# Redesigning a minibinder against a PaaI family thioesterase

The target is a PaaI family thioesterase from Candidatus Thiosymbion oneisti.

Target sequence: MSGEHSALSPIARCLRPPPPDAGVVVGGIYRYGDGVRADFLAPHEYQGHPGIVHGGVSAMLLDEVMGYAVVANQATHAITQRLRITYISPVPTGENHYLQAQLESFEGDFGVVLGNIFNQEGELLVTATGLFRLENDIAANFALRDSQTGIQPTPESRD

Starting minibinder: MSLHQFIAKLIRLAEELLKTGLSKEEQVEKLKEAVREWAKEGNEEEASKVRVYSEGNAIMIQISQ

Modelled complex:
Amino acid sequence: MSGEHSALSPIARCLRPPPPDAGVVVGGIYRYGDGVRADFLAPHEYQGHPGIVHGGVSAMLLDEVMGYAVVANQATHAITQRLRITYISPVPTGENHYLQAQLESFEGDFGVVLGNIFNQEGELLVTATGLFRLENDIAANFALRDSQTGIQPTPESRD
Amino acid sequence: MSLHQFIAKLIRLAEELLKTGLSKEEQVEKLKEAVREWAKEGNEEEASKVRVYSEGNAIMIQISQ
Repeated sequence: MSGEHSALSPIARCLRPPPPDAGVVVGGIYRYGDGVRADFLAPHEYQGHPGIVHGGVSAMLLDEVMGYAVVANQATHAITQRLRITYISPVPTGENHYLQAQLESFEGDFGVVLGNIFNQEGELLVTATGLFRLENDIAANFALRDSQTGIQPTPESRD
Repeated sequence: MSLHQFIAKLIRLAEELLKTGLSKEEQVEKLKEAVREWAKEGNEEEASKVRVYSEGNAIMIQISQ
């Protein structure tokens, strides 16, 4: 780990090299089937219970990869509105795992996403569902602020 | 253009470049050019968070915090 990367999030430190045929890889995440995948190994420093990845680290991994399932599908920014996680079995530190996520449907301005963490044997260890708000570019929203209250809101939208 | 908007544009460009006959090195260079141009538009700090490189046949886009 170089000093230039000391400010990187915990998820960046967990990510493993993608397969050679992954195509475009963004932050370790790549298209896989109808969704996206990331390969990860959490170092021992990210344990919660001894030898077990902290649940918050698993949550950050899920959040990032599930959000990318929306971005890859819609080519737009996605903001987490809700993330519901079920911890089925422990995720050991120091072992390779993979996370798969798939955009399932839309509800209004939200993408409904499933995310799963598997061990190398294909056993499901953690599962999640989430709602991700689809948003346009924040800078464009600020540029429109003259016609809408940029902070709050000339909101036809009612916020 | 915000970081998020730029990254979405960069992803689309990278996916289009995959369809060309360009080498991975050429694809990376075109993506780096896009990052440099965005930096020159007043986005130098945010552009510095974006790294583009290849690994095997994959194009890697890494965004630092």

All structures here are computed, and so is every verdict on whether a change helps, harms or leaves binding alone; nothing was measured.

## 1. Q5E, A58T, I59Y

With Q5E, A58T and I59Y, predicted binding is far weaker than for the starting design, our first reference. In the reference, Q5 on the binder's first helix lies against target D137. On the binder's second strand, A58 forms a backbone hydrogen bond with target P20, and I59 does so with G23 and V25. The variant cannot be placed reliably. Glutamate might repel D137, or tyrosine might crowd the strand pairing, but the effects cannot be separated.

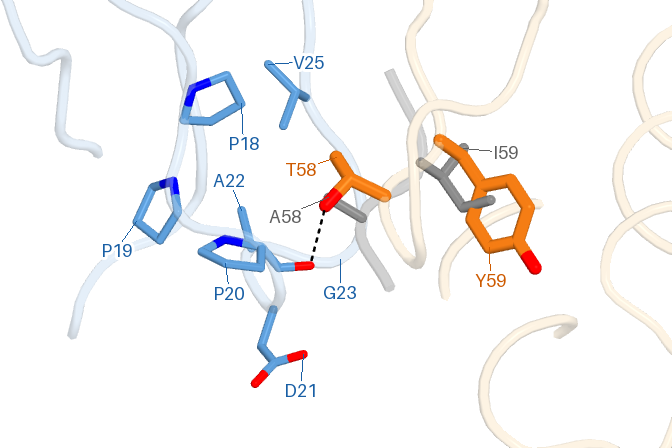
A58T and I59Y near target P20, G23 and V25, with old side chains gray, new ones orange and target residues blue. Only one of the repeated predictions is pictured each time, with dashes for its possible hydrogen bonds; the discussion ignores those that don't recur across predictions.

## 2. E15A, A58L

Combining E15A with A58L is expected to reduce affinity sharply. E15, on the first helix, rests on target V24 and forms a salt bridge with R31; alanine loses the bridge and only grazes V24. L58 trades its backbone bond for packing against target P20, A22, G23 and V25. The binder shifts, and its I11 leaves Y68, L18 leaves G23, and N57 loses a backbone bond to P20. The added greasy surface seems a poor exchange.

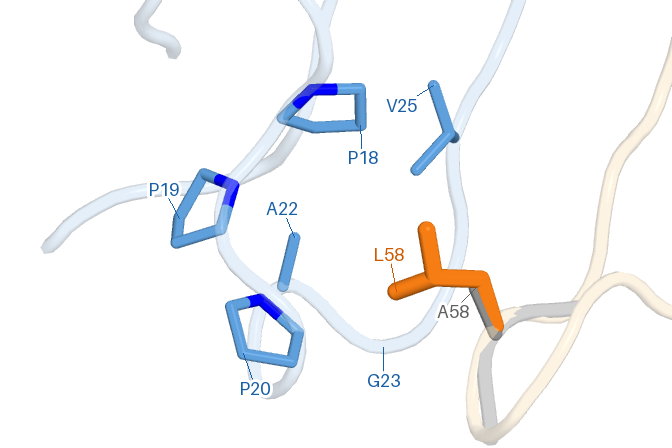
A58L beside target P20, A22, G23 and V25, with the old binder superimposed on the new pose.

## 3. A8M, N57K, Q65F

The modelled interface deteriorates badly with A8M, N57K and Q65F. On the first helix, A8 sits against target A75, whereas methionine reaches V71 in a shifted pose. Loop residue 57 keeps its backbone bond to target P20, and the C-terminal residue gives up a faint contact with L8. The long methionine may displace the helix, though it is not tested alone.

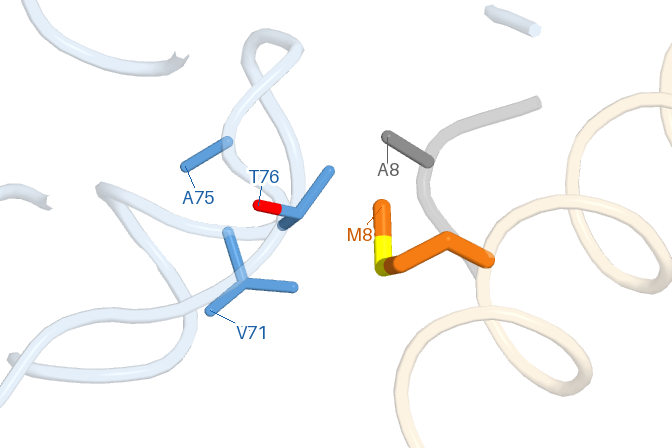
A8M with target V71, A75 and T76.

## 4. I61K, S64A

A design carrying I61K and S64A is far inferior by the score. I61, on the second strand, hydrogen-bonds through its backbone to target V25 and G27 and lays its side chain on V26. S64, in the tail, has no stable contact to lose. The variant yields no trustworthy pose, and the likelier cause is lysine, whose charge would be costly to bury against valine.

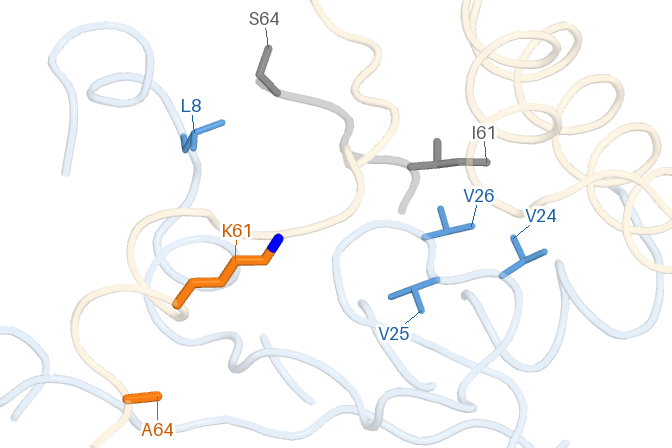
I61K and S64A near target L8, V24, V25 and V26, with the variant overlaid on the earlier pose.

## 5. L18I, I59F

After L18I and I59F, predicted binding is much weaker. L18, late in the first helix, covers target G23 and V24; isoleucine keeps only G23. F59 preserves the strand's backbone bonds and adds a contact with V24. As the pose shifts, binder I11 also meets V24, while E15 leaves it. The phenyl ring may be forcing its neighbours to repack around this valine.

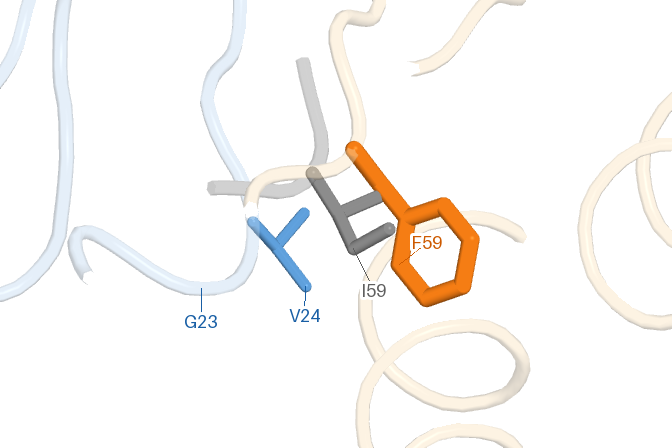
I59F next to target G23 and V24.

## 6. E15W, N57I

The swaps E15W and N57I are expected to reduce affinity severely. The model no longer settles on a pose. Tryptophan cannot replace the salt bridge from E15 to target R31, and needs much more room beside V24. Isoleucine could in principle keep the backbone bond from N57 to target P20, but it may suit the binder's loop less well than flexible, polar asparagine.

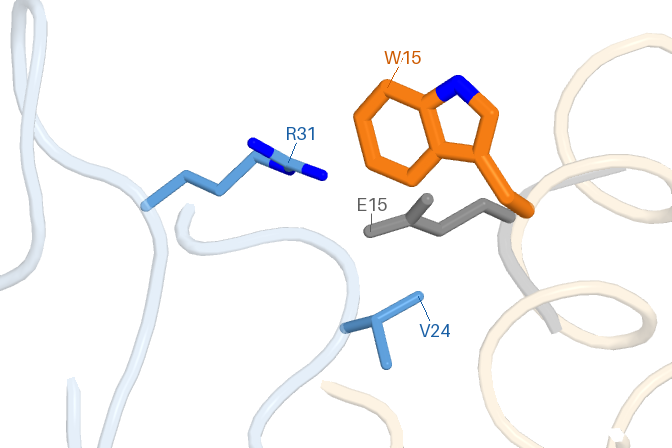
E15W by target V24 and R31, with the variant overlaid on the earlier pose.

## 7. R12K, Q65G

R12K together with Q65G makes the modelled interface deteriorate markedly. R12, midway along the first helix, leans on target A75; here lysine finds no lasting partner. Glycine drops the tail's marginal contact with target L8. The binder moves, and both N57 and A58 lose their backbone bonds to target P20. The local contacts do not explain why such modest swaps disturb the pose so much.

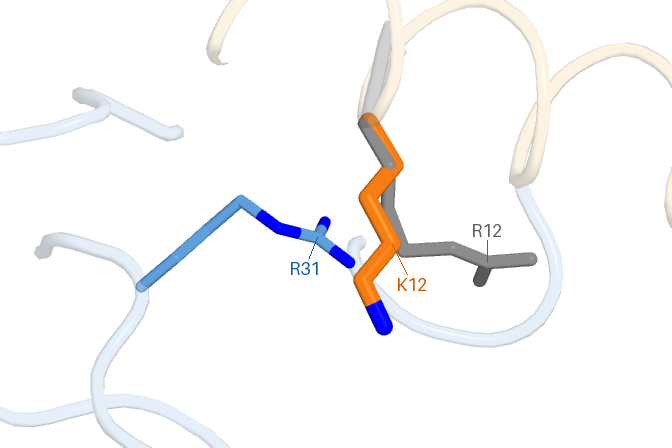
R12K with target R31, the old binder superimposed on the new pose.

## 8. R51T, M60I

Predicted binding falls steeply with R51T and M60I. R51, on the binder's first strand, only brushes target E4, while M60 on the second strand packs against P18 and V25. No dependable pose emerges for the variant. Shorter, branched isoleucine may fail to fit where flexible methionine does, although losing a positive charge near E4 could also contribute.

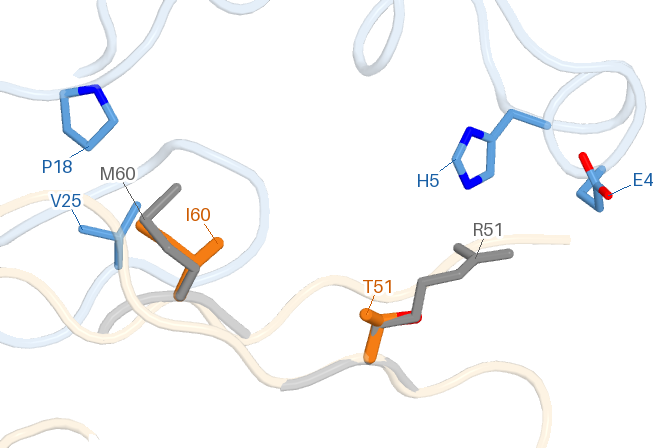
M60I and R51T near target E4, H5, P18 and V25, with the variant overlaid on the earlier pose.

## 9. H4S, Q62S, S64W

H4S, Q62S and S64W leave predicted binding essentially unchanged, and the reference stays. At the start of the first helix, serine still touches target H77, as histidine did. S62 loses a fleeting contact with target G27, and W64 gains one with target H5. These peripheral positions appear tolerant, unless gains and losses happen to cancel.

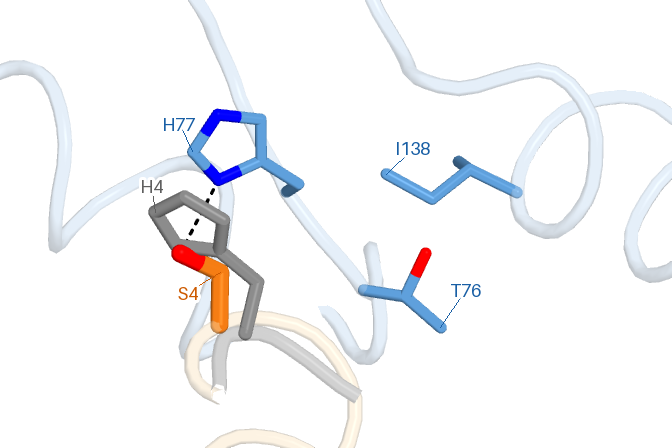
H4S with target T76, H77 and I138.

## 10. E15L, Q65N

The pair E15L and Q65N is greatly inferior by the score. L15 packs on target V24 and R31 but cannot form a salt bridge. N65 loses the tail's light touch on target L8, and in the shifted pose binder A8 picks up T76. Since packing at position 15 survives, the result suggests that glutamate's charge matters there.

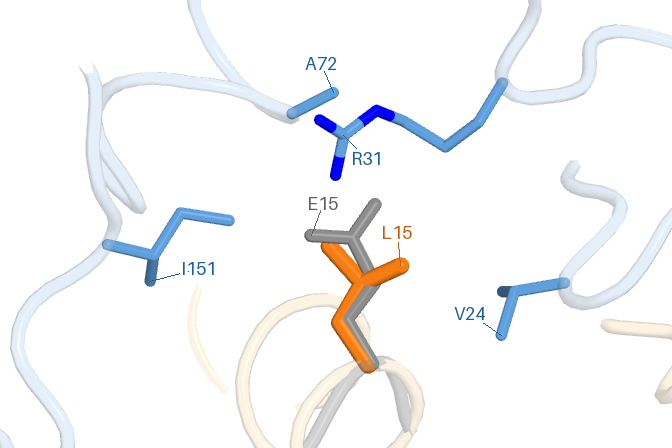
E15L among target V24, R31, A72 and I151, with the old binder superimposed on the new pose.

## 11. S2A, R12K, L18D

With S2A, R12K and L18D, the design is expected to have reduced affinity. Binder position 2 makes no persistent contact either way, and this time K12 stays on target A75. D18, however, abandons target G23 and V24. A short, charged side chain is a poor cover for that nonpolar patch, making L18D the most plausible cause.

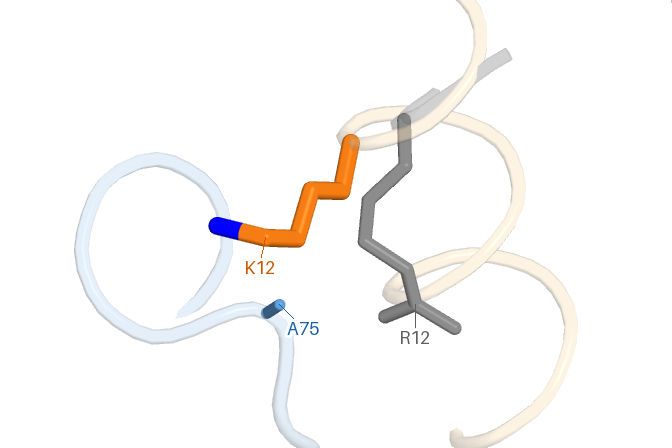
R12K beside target A75.

## 12. R12Q, S64N

The modelled interface improves with R12Q and S64N, and this design becomes the reference. Q12 packs on target A75 as arginine did, while position 64 still has no settled partner. The pose shifts, but the contacts at the swapped positions do not explain the gain. They do suggest that position 12 needs no positive charge, as befits a residue facing alanine.

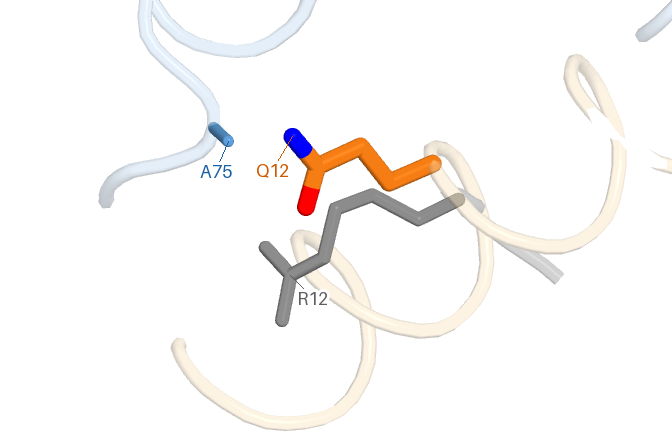
R12Q beside target A75.

## 13. Q12L, A58I, I61K

Adding Q12L, A58I and I61K to the new reference leaves predicted binding far weaker. The prediction offers no credible placement to compare with the reference, where Q12 meets target A75 and A58 and I61 bond to the target's backbone. Lysine again replaces the hydrophobic partner of target V26, echoing design 4. Extra bulk at position 58 may add to the trouble.

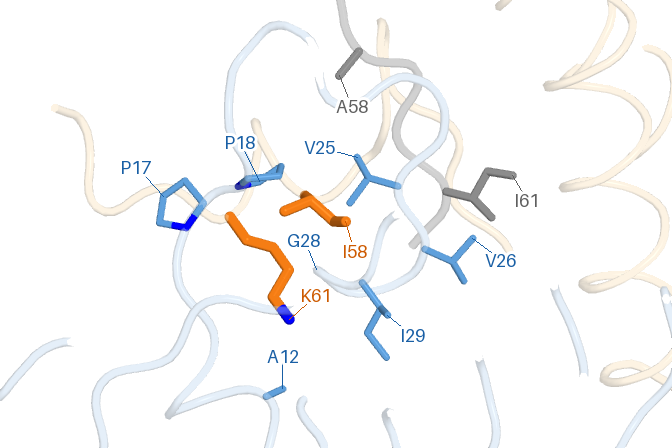
A58I and I61K near target P18, V25 and V26, with the variant overlaid on the earlier pose.

## 14. H4L, A8G

H4L with A8G is expected to reduce affinity substantially. L4 maintains the contact with target H77. In the reference, A8 nestles against target A75 and T76, but glycine retains only a glancing contact with A75. Removing the methyl group probably costs both packing and helix stability. Position 4 accepted serine in design 9, which also points toward A8G.

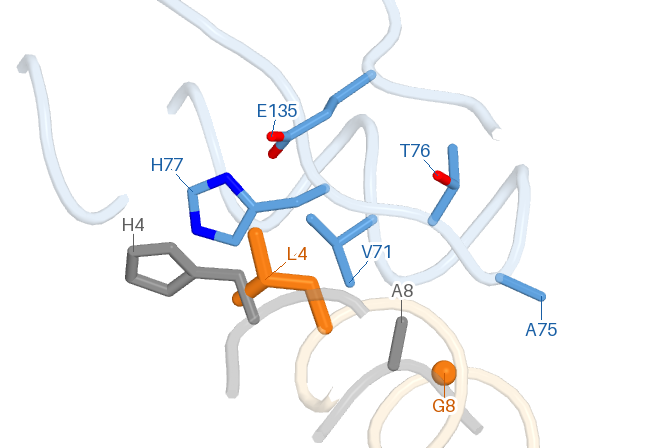
A8G and H4L with target V71, A75, T76 and H77.

## 15. Q12P, L18Y, I61M

Predicted binding is stronger with Q12P, L18Y and I61M, and all three swaps pass into the reference. P12 stays on target A75. Y18 keeps G23 while giving up V24, and M61 preserves the backbone bonds to V25 and G27 and the packing on V26.

Elsewhere, binder A8 leaves target A75, and Q5 now packs on T76 and hydrogen-bonds to it and to the backbone of H77. Proline usually strains a helix, so it may reshape this one enough to bring Q5 onto the target loop. That is an inference, and no single swap can take the credit.

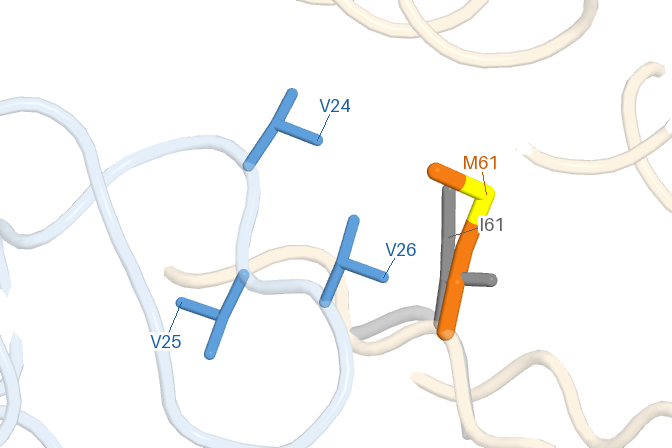
I61M against target V24, V25 and V26.

## 16. A14Y, E15D, Q62L

Against this reference, the modelled interface deteriorates drastically with A14Y, E15D and Q62L. A14, on the first helix, fits against target V24, E15 packs on V24 and R31 while forming its salt bridge, and Q62 only skims target L8 and A12. The variant's position is too uncertain to interpret. Tyrosine may overfill alanine's space, and aspartate, though still acidic, may be too short.

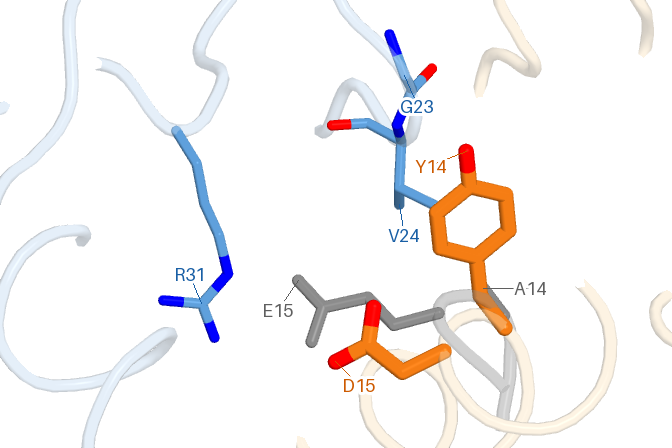
A14Y and E15D near target G23, V24 and R31, with the variant overlaid on the earlier pose.

## 17. K9E, E15F

The design with K9E and E15F is inferior by the score, and by a wide margin. In the reference, K9 on the first helix hydrogen-bonds to the backbone of target A75. Glutamate's side chain cannot donate such a bond, and phenylalanine cannot supply the charge that pairs with target R31. No convincing pose remains, and either swap could be responsible.

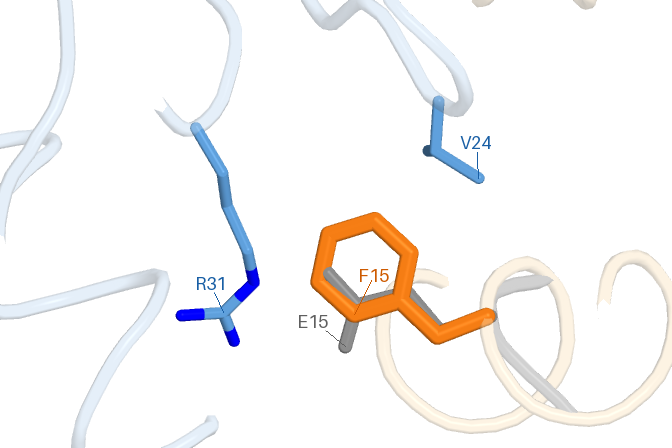
E15F by target V24 and R31, with the variant overlaid on the earlier pose.

## 18. A8Q, E15D

A8Q and E15D are expected to reduce affinity greatly. Once more the binder cannot be placed with confidence. Glutamine may be too large for the spot where A8 meets target T76, and aspartate may not span the distance across V24 to R31. The two designs containing E15D fare poorly, but each carries another suspect swap.

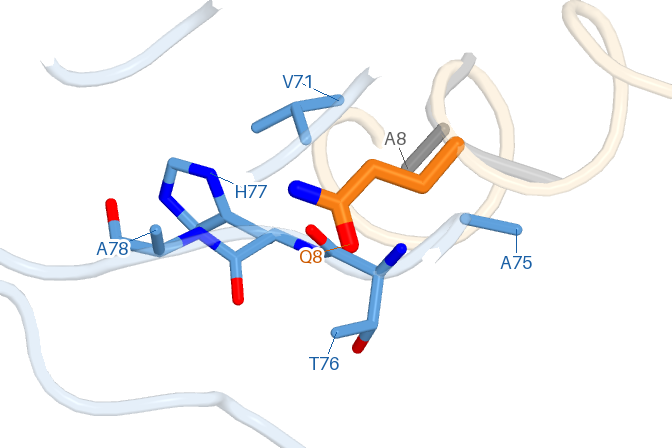
A8Q near target V71, A75, T76 and H77, with the variant overlaid on the earlier pose.

## What the target wants from a binder

The best design overall is design 15, which differs from the start by R12P, L18Y, I61M and S64N. Its modelled interface is confident and its predicted binding far stronger than the start's.

Final sequence: MSLHQFIAKLIPLAEELYKTGLSKEEQVEKLKEAVREWAKEGNEEEASKVRVYSEGNAIMMQINQ

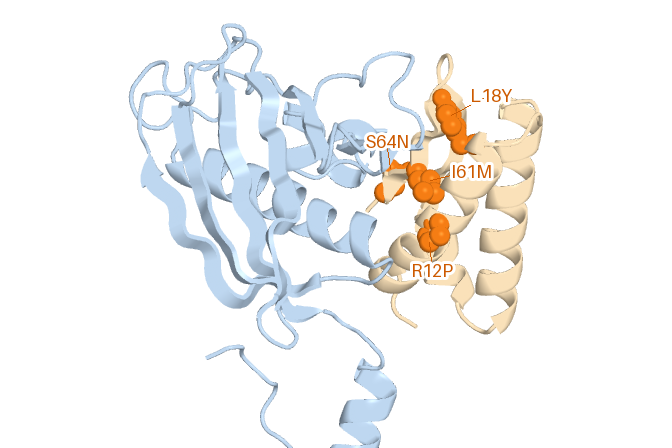
The final complex, with the target pale blue, the binder pale orange and side chains that differ from the start as orange spheres.

The predictions favor a binder that pairs a strand with the target's backbone and lays a helix alongside it. Binder N57, I59 and M61 supply the backbone bonds, to target P20, G23, V25 and G27. Along this strand, the preferred side chains are a small alanine at 58, isoleucine at 59, methionine at 60 against target P18 and V25, and a hydrophobic methionine or isoleucine at 61 over V26.

On the helix, the most consistent preference is glutamate at 15, which both covers target V24 and pairs with R31. Every design that replaces it has much weaker predicted binding, though always alongside other swaps. The favored helix also keeps alanines at 8 and 14, I11 against target V26 and Y68, and a large uncharged residue at 18 over G23. Facing the target's A75 to H77 loop, it offers hydrogen bonds from Q5 and K9 and a neutral glutamine or proline at 12. Positions 4, 62 and 64 appear more forgiving.

As far as these combined swaps can show, the predictions argue against charge at 18 or 61, aromatic rings at 59, bulk at 8, 14 or 58, glycine at 8, and any shortening or neutralizing of E15.